A Helical Minibinder Against Bacterial Initiation Factor IF-1

The site addressed here on bacterial translation initiation factor IF-1 poses a mixed chemical problem. Aliphatic side chains from several strands and a loop lie beside acidic residues and exposed backbone, so a partner must cover nonpolar surface without stranding polar groups away from water. The candidates are variants of a helical minibinder of 89 residues. Nothing here is measured; all structures and outcomes are computed predictions.

The target sequence is: MRKPRRSSGGGSRGKGRPPREREERAPKEDVIEIDGVVAETLPNAMFRVEIEGGHKVLAHISGKMRMNFIRILPGDAVKVELSPYDLTRGRITSRYK

The starting binder is: SEEEEAVARMSEEEKLAEMANQLGILAVILKQAAKNRNVRAFRHFVRFFERSLRLYFPPGSPPIFEVARQQREIVRRYRRELRRRLRAQ

Structure prediction before any mutation:
Amino acid sequence: MRKPRRSSGGGSRGKGRPPREREERAPKEDVIEIDGVVAETLPNAMFRVEIEGGHKVLAHISGKMRMNFIRILPGDAVKVELSPYDLTRGRITSRYK
Amino acid sequence: SEEEEAVARMSEEEKLAEMANQLGILAVILKQAAKNRNVRAFRHFVRFFERSLRLYFPPGSPPIFEVARQQREIVRRYRRELRRRLRAQ
Repeated sequence: MRKPRRSSGGGSRGKGRPPREREERAPKEDVIEIDGVVAETLPNAMFRVEIEGGHKVLAHISGKMRMNFIRILPGDAVKVELSPYDLTRGRITSRYK
Repeated sequence: SEEEEAVARMSEEEKLAEMANQLGILAVILKQAAKNRNVRAFRHFVRFFERSLRLYFPPGSPPIFEVARQQREIVRRYRRELRRRLRAQ
């Protein structure tokens, strides 16, 4: 049992780790999701996603995907929930096969 | 502000490219909103784009659409004047 160190140091208990940055979520009625293809991986689990027309959105993975250790690679088809506060940014909520 | 300073360092070409990217994203959002009948969500993205336009092209500078319109008006005006001079001969 000890905690492996995956980057953040994982499973140790207690407090002391800052909370992960909370993802901003719009009310469900205000959510727009779009499809795209991952063009590039970036530091800190960020991704440049190309959408229809060749346009680019900067996205991070969802907390659920991060907790389930979903890997996202260039070429993957993804669904992105756009931030209503910055249309150039979004959250990857699922990976298509 | 930091955003204003960052934009002030951008060339006109870079500002146009950024606005073109945002406009393209907005078009995809519109298609998705129409498919899902989610007009309320689209409104938020339009407001973001309007703020971006003011940031990149503040009052007193031509907006991206106004520049294109002005160019067409100038060309149209010159064509009318040239045509008028040829007929006056």

The binder's second helix lays Ile25, Val28 and Ile29 across a target patch that includes Ile32, Ile34, Ile51, Val57 and Leu82. Its third helix brings Ala41 and Phe45 against target Ile32, and Phe45 and Phe48 against the target loop from Ser83 to Leu87. Each round is compared with the current lead, the best design up to that point.

Round 1 makes the replacement Phe49Ala in the third helix, where the ring only grazes target Leu87. With Phe49Ala, the predicted affinity rises, and the variant becomes the current lead. Alanine also just brushes Leu87, while binder Ala33 gains contact with target Ile32 and binder Ile25 leaves target Thr88. Removing a bulky, little-used ring may let the helices settle better.

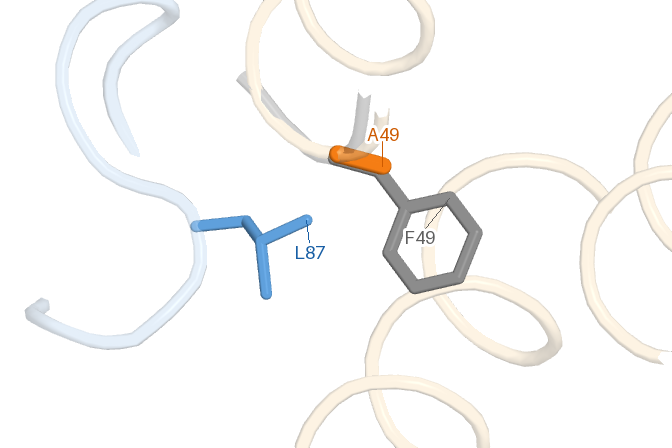
Phe49Ala beside target Leu87, with the old side chain gray, the new one orange and target residues blue. Here and below, any dashes link polar atoms that lie close in one sampled model; the text goes by what most predictions agree on, which may be fewer bonds.

Round 2 combines Gln22Arg, His44Ala, Phe45Leu and Val46Glu. In the lead, Gln22 touches target Thr88, His44 meets target Pro84 and Tyr85, Phe45 spans target Ile32, Leu82, Ser83, Pro84 and Leu87, and Val46 has no lasting contact. The predicted effect is strongly unfavorable for binding. Arg22 still reaches Thr88, but Ala44 and Leu45 hardly meet the target. Lost ring packing is a likely cause, although no replacement is isolated.

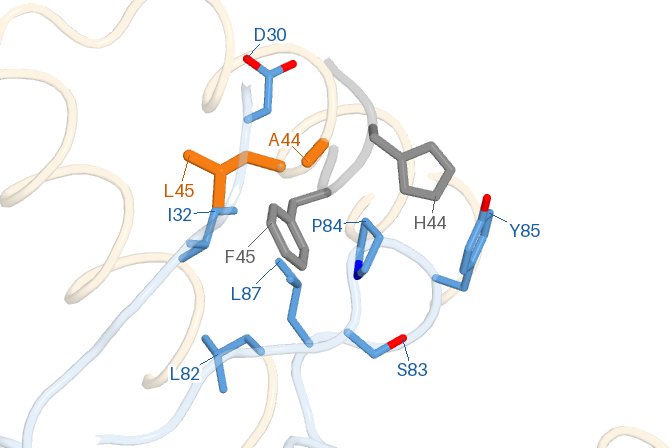
Phe45Leu and His44Ala near target Ile32, Pro84, Tyr85 and Leu87.

Round 3 introduces Val28Ser, Asn36His, Arg40Thr and Phe45Asn. Val28 rests on target Ile34, Ile51 and Glu52, Asn36 skims target Ile32, Arg40 pairs with target Asp30, and Phe45 bridges strands and loop. This binder is predicted to bind far more weakly than the current lead. It cannot be placed reliably on the target, plausibly because two nonpolar contacts turn polar while a charge pair is removed.

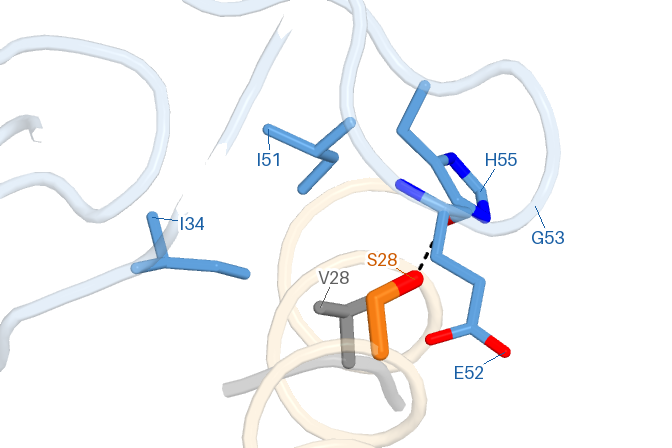
Val28Ser near target Ile34, Ile51 and Glu52.

Round 4 tests Ala20Leu, Gln22Asn, Phe45His and Phe48Ile. Ala20 grazes target His55, Gln22 touches target Thr88, Phe45 holds its broad contact, and Phe48 covers target Tyr85, Asp86 and Leu87. With these replacements, the computed affinity falls sharply. Leu20 and Asn22 make little or no contact, Ile48 stays against the loop, and His45 retains only target Ile32. The smaller, more polar imidazole probably substitutes poorly for phenyl, though the other changes may contribute.

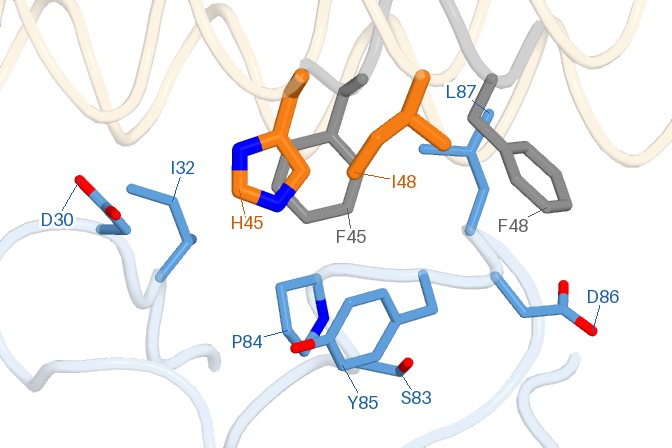
Phe45His and Phe48Ile near target Ile32, Pro84, Tyr85 and Leu87.

Round 5 pairs Ile29Leu with Ala33Glu in the second helix. Both old residues touch target Ile32, and Ile29 also meets target Leu82. The modelled effect is favorable for binding, and both are carried forward. Leu29 now lies on target Leu82 and Leu87, while the glutamate keeps the Ile32 contact. Binder Gln32 trades its packing for a hydrogen bond to the backbone of target Glu33, but binder Lys31 loses a salt bridge and binder Asn38 a hydrogen bond. These mixed changes do not clearly explain the gain.

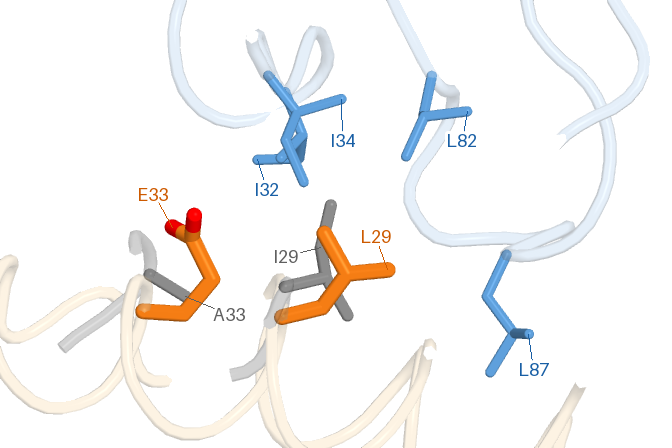
Ile29Leu and Ala33Glu near target Ile32, Ile34, Leu82 and Leu87.

Round 6 applies Leu29Pro, Lys31Met, Glu33Lys and Phe45Leu. Binder Leu29 and Glu33 sit as just described, Lys31 scarcely reaches target Glu52, and Phe45 contacts target Ile32, Pro84 and Leu87. The variant is expected to bind much more weakly than the current lead, and no dependable pose emerges. Proline, lacking an amide hydrogen, may disturb the second helix just as the third loses an aromatic contact.

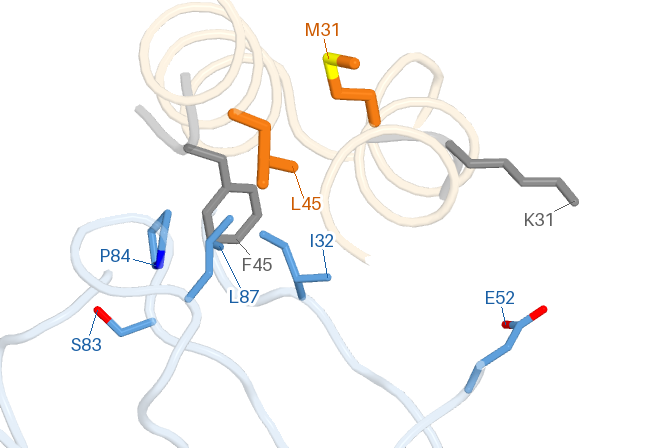
Phe45Leu and Lys31Met with target Ile32, Glu52, Pro84 and Leu87.

Round 7 makes Leu29Ile, Glu33Ala, Phe48Ala and Ile64Tyr. The first two restore the starting residues facing target Leu82 and Ile32. Phe48 lies along target Tyr85 through Thr88, and Ile64, in the fourth helix, is off the interface. With this set, the predicted affinity rises, and all four enter the current lead. Ala48 fits against target Pro84 and Leu87, Ile29 regains target Ile32, and Tyr64 makes no stable contact. Binder Val28 recovers target Ile34, and binder Lys31 its salt bridge. A methyl group at position 48 may accommodate the loop better, but an indirect effect of Tyr64 cannot be excluded.

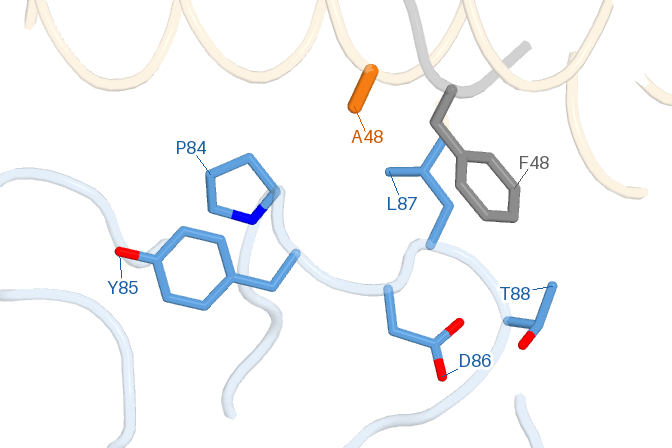
Phe48Ala beside the target loop from Pro84 to Thr88.

Round 8 brings Asn21Gln, Ile25Glu, Asn38His and Ala48Tyr. Asn21 and Asn38 hydrogen-bond to the target backbone at Lys56 and Glu29, respectively. Ile25 rests on target Ile51 and Val57, and Ala48 on the loop. The computed effect is highly unfavorable for binding, and the binder's placement becomes uncertain. Burying a carboxylate at position 25 would be costly, although any of the four could share responsibility.

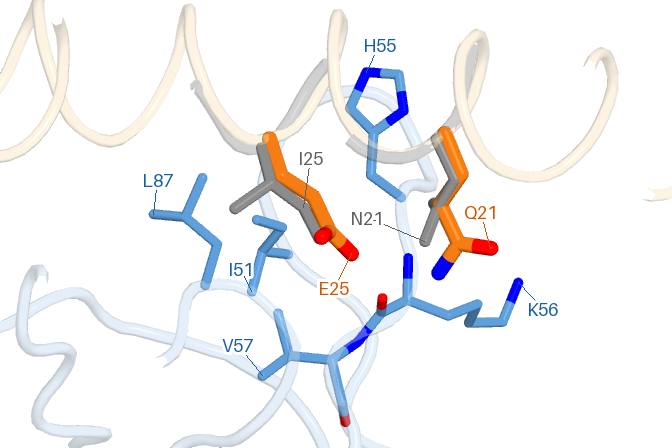
Ile25Glu and Asn21Gln, laid onto the earlier design's pose, near target Ile51, Lys56 and Val57.

Round 9 makes Ile25Val alone, shortening the side chain that meets target Ile51 and Val57. This binder is predicted to bind about as strongly as the current lead, which is retained. Valine keeps both contacts, suggesting that a slightly smaller branched hydrocarbon suffices.

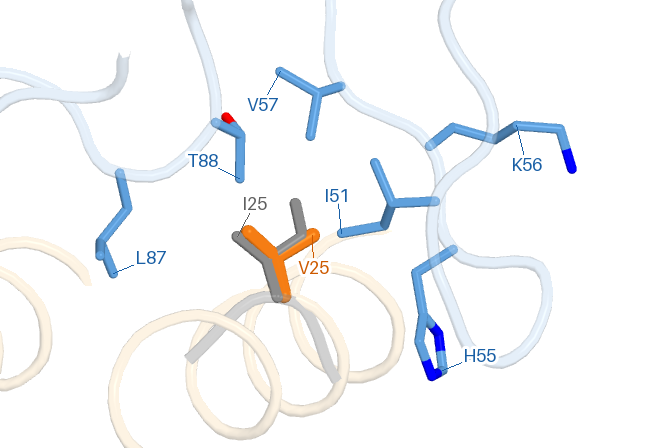
Ile25Val near target Ile51, Val57 and Leu87.

Round 10 tests Lys31Arg at the salt bridge to target Glu52. With Lys31Arg, the predicted affinity stays about where it was, and the lead keeps lysine. Arginine forms the same bridge, so either cation appears to serve.

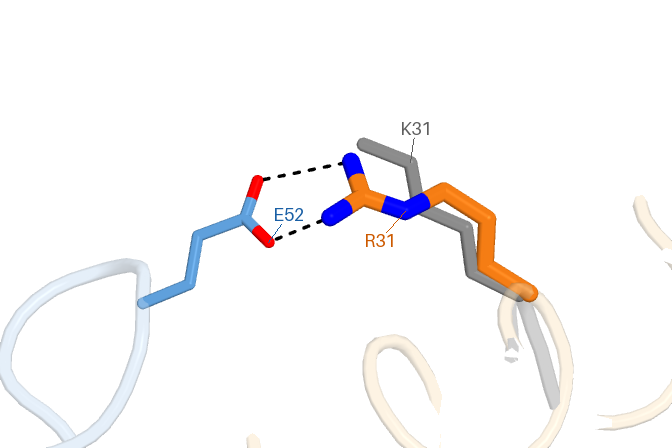
Lys31Arg beside target Glu52.

Round 11 places Val28Lys where valine touches target Ile34, Ile51 and Glu52. The predicted effect is unfavorable for binding. Lysine keeps Ile51 and Glu52 but loses Ile34, and the salt bridge from binder Lys31 disappears. Despite the nearby acid, this position seems better suited to compact nonpolar packing than to another positive charge.

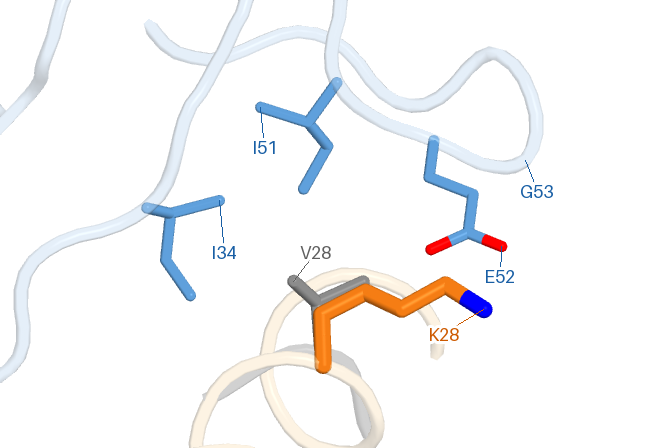
Val28Lys near target Ile34, Ile51 and Glu52.

Round 12 combines Lys31Glu, Gln32Ser, His44Asn and Ala48Val. Lys31 pairs with target Glu52, Gln32 leans on target Ile32, His44 hydrogen-bonds to target Asp30, and both His44 and Ala48 touch target Pro84. The variant is expected to bind about as well as the current lead and is not adopted. Glu31 now faces a like charge, Ser32 keeps Ile32, Asn44 bonds to the Pro84 backbone, and Val48 meets target Tyr85 and Leu87. Binder Gln22, Ile25 and Leu26 also gain Leu87. Added packing may offset the repulsion, or the salt bridge may be worth little.

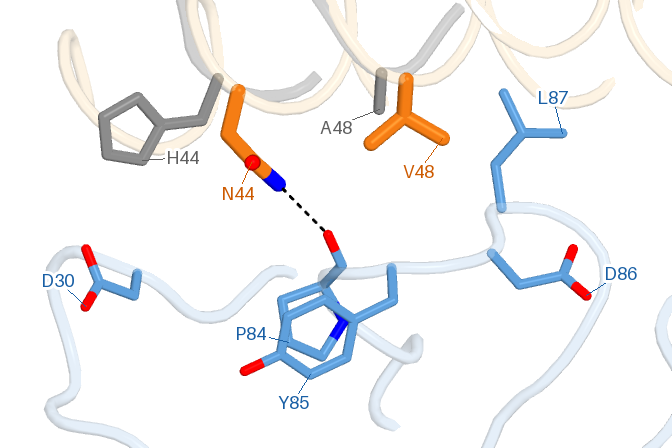
Ala48Val and His44Asn near target Asp30, Pro84, Tyr85 and Leu87.

Round 13 makes Leu30Met at a second-helix position with no persistent target contact. With Leu30Met, the modelled affinity is essentially unchanged, and the lead stands. Methionine likewise stays off the target, which probably explains the indifference.

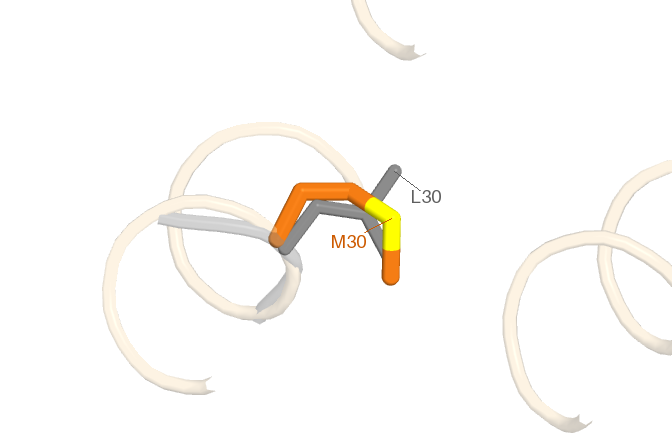
Leu30Met, with no target residue near enough to be drawn.

Round 14 pairs Ile29Lys with Phe45Arg, at positions that both touch target Ile32 and Leu82. The predicted effect is severely unfavorable for binding. No trustworthy pose results, presumably because two charged groups would have to shed water against a hydrocarbon surface.

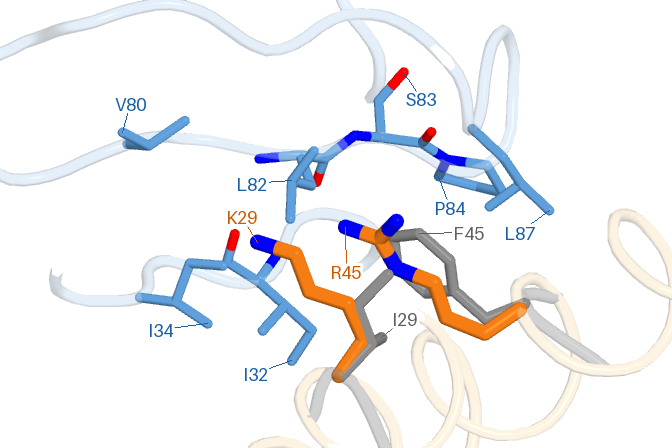
Phe45Arg and Ile29Lys, laid onto the earlier design's pose, near target Ile32, Leu82 and Leu87.

Round 15 introduces Phe45Leu, Val46Arg, Pro59Lys and Ala88Gln. Of the old residues, only Phe45 engages the target, between Ile32 and the loop. This binder is computed to bind far more weakly than the current lead. Leu45 keeps only target Ile32, the binder shifts, and its Val28, Gln32 and Ala33 lose strand contacts. Leucine probably cannot fill the ring's place, though the other replacements could affect the fold.

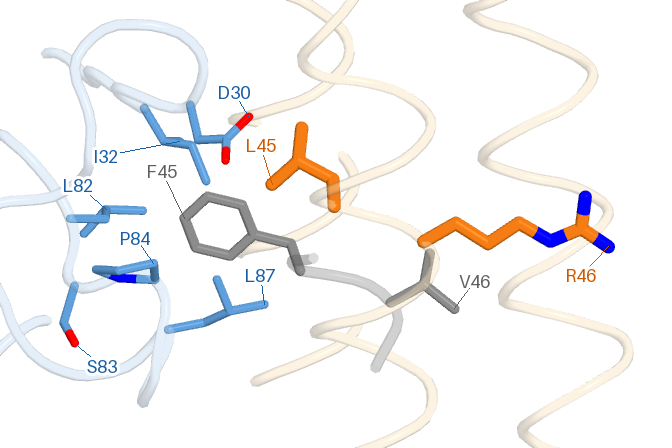
Phe45Leu and Val46Arg with target Ile32, Leu82, Pro84 and Leu87.

Round 16 joins Lys31Tyr and Ala49Val. Lys31 pairs with target Glu52, while Ala49 only brushes target Leu87. With the pair, the predicted affinity falls steeply. Tyr31 finds no steady partner, Val49 presses on Leu87, and binder Val28 loses target Ile34. Since round 12 tolerates losing the salt bridge and round 1 favors less bulk at position 49, crowding by valine is plausible, although tyrosine may also matter.

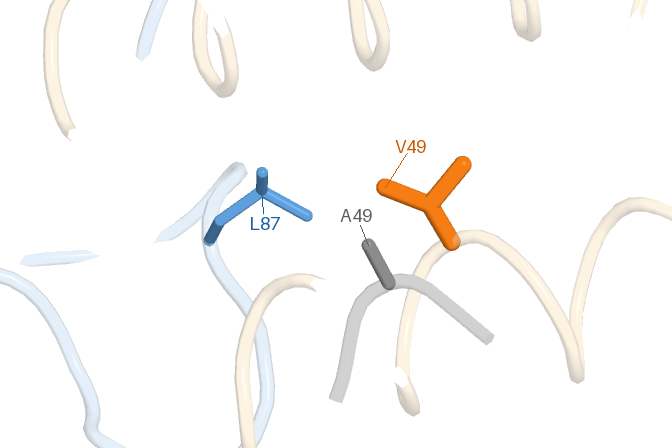
Ala49Val beside target Leu87.

Round 17 tests Ala41Leu, where the methyl group sits against target Asp30 and Ile32. The computed effect is strongly unfavorable for binding. Leucine additionally reaches target Val31 and Pro84, but binder Ala33 loses Ile32 and binder His44 loses its hydrogen bond to Asp30. The larger side chain seems to act as a wedge, gaining contacts at its neighbors' expense.

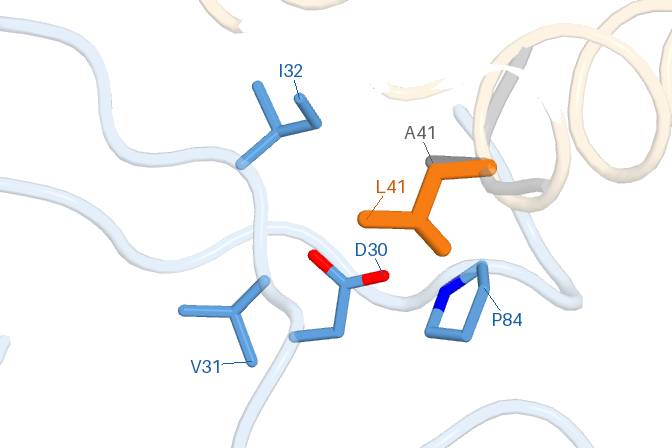
Ala41Leu, with the old binder laid onto the new pose, near target Asp30, Val31, Ile32 and Pro84.

The best design overall is that of round 7, which differs from the start by Phe48Ala, Phe49Ala and Ile64Tyr. It is predicted to bind far better than the start, and its interface is modelled with confidence.

Its sequence is: SEEEEAVARMSEEEKLAEMANQLGILAVILKQAAKNRNVRAFRHFVRAAERSLRLYFPPGSPPYFEVARQQREIVRRYRRELRRRLRAQ

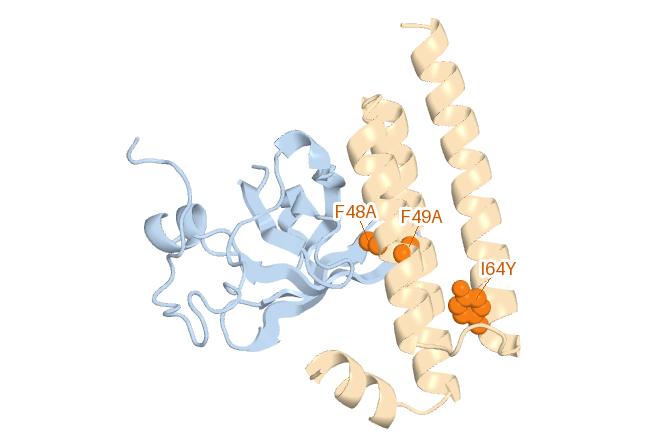
The whole final complex, with the target pale blue, the binder pale orange and side chains that differ from the start as orange spheres.

The predictions favor a nonpolar center built from binder positions 25, 28, 29 and 45. Isoleucine or valine suits position 25 against target Ile51 and Val57, valine suits 28 against target Ile34 and Ile51, and isoleucine or leucine suits 29 against target Leu82. Phenylalanine at 45 links target Ile32 to the loop. Every variant lacking it fares far worse, although each carries other replacements too.

Around this center, the predictions favor alanine at binder positions 41 and 49 and, less certainly, a small residue at 48. At the rim, binder Asn21, Asn38 and Arg51 bond to target backbone, Arg40 and His44 engage target Asp30, and lysine or arginine at 31 pairs with target Glu52, though none of these polar contacts is shown to be essential alone. The things to avoid are charged, polar or helix-breaking residues in the center, and added bulk where the third helix approaches the target closely.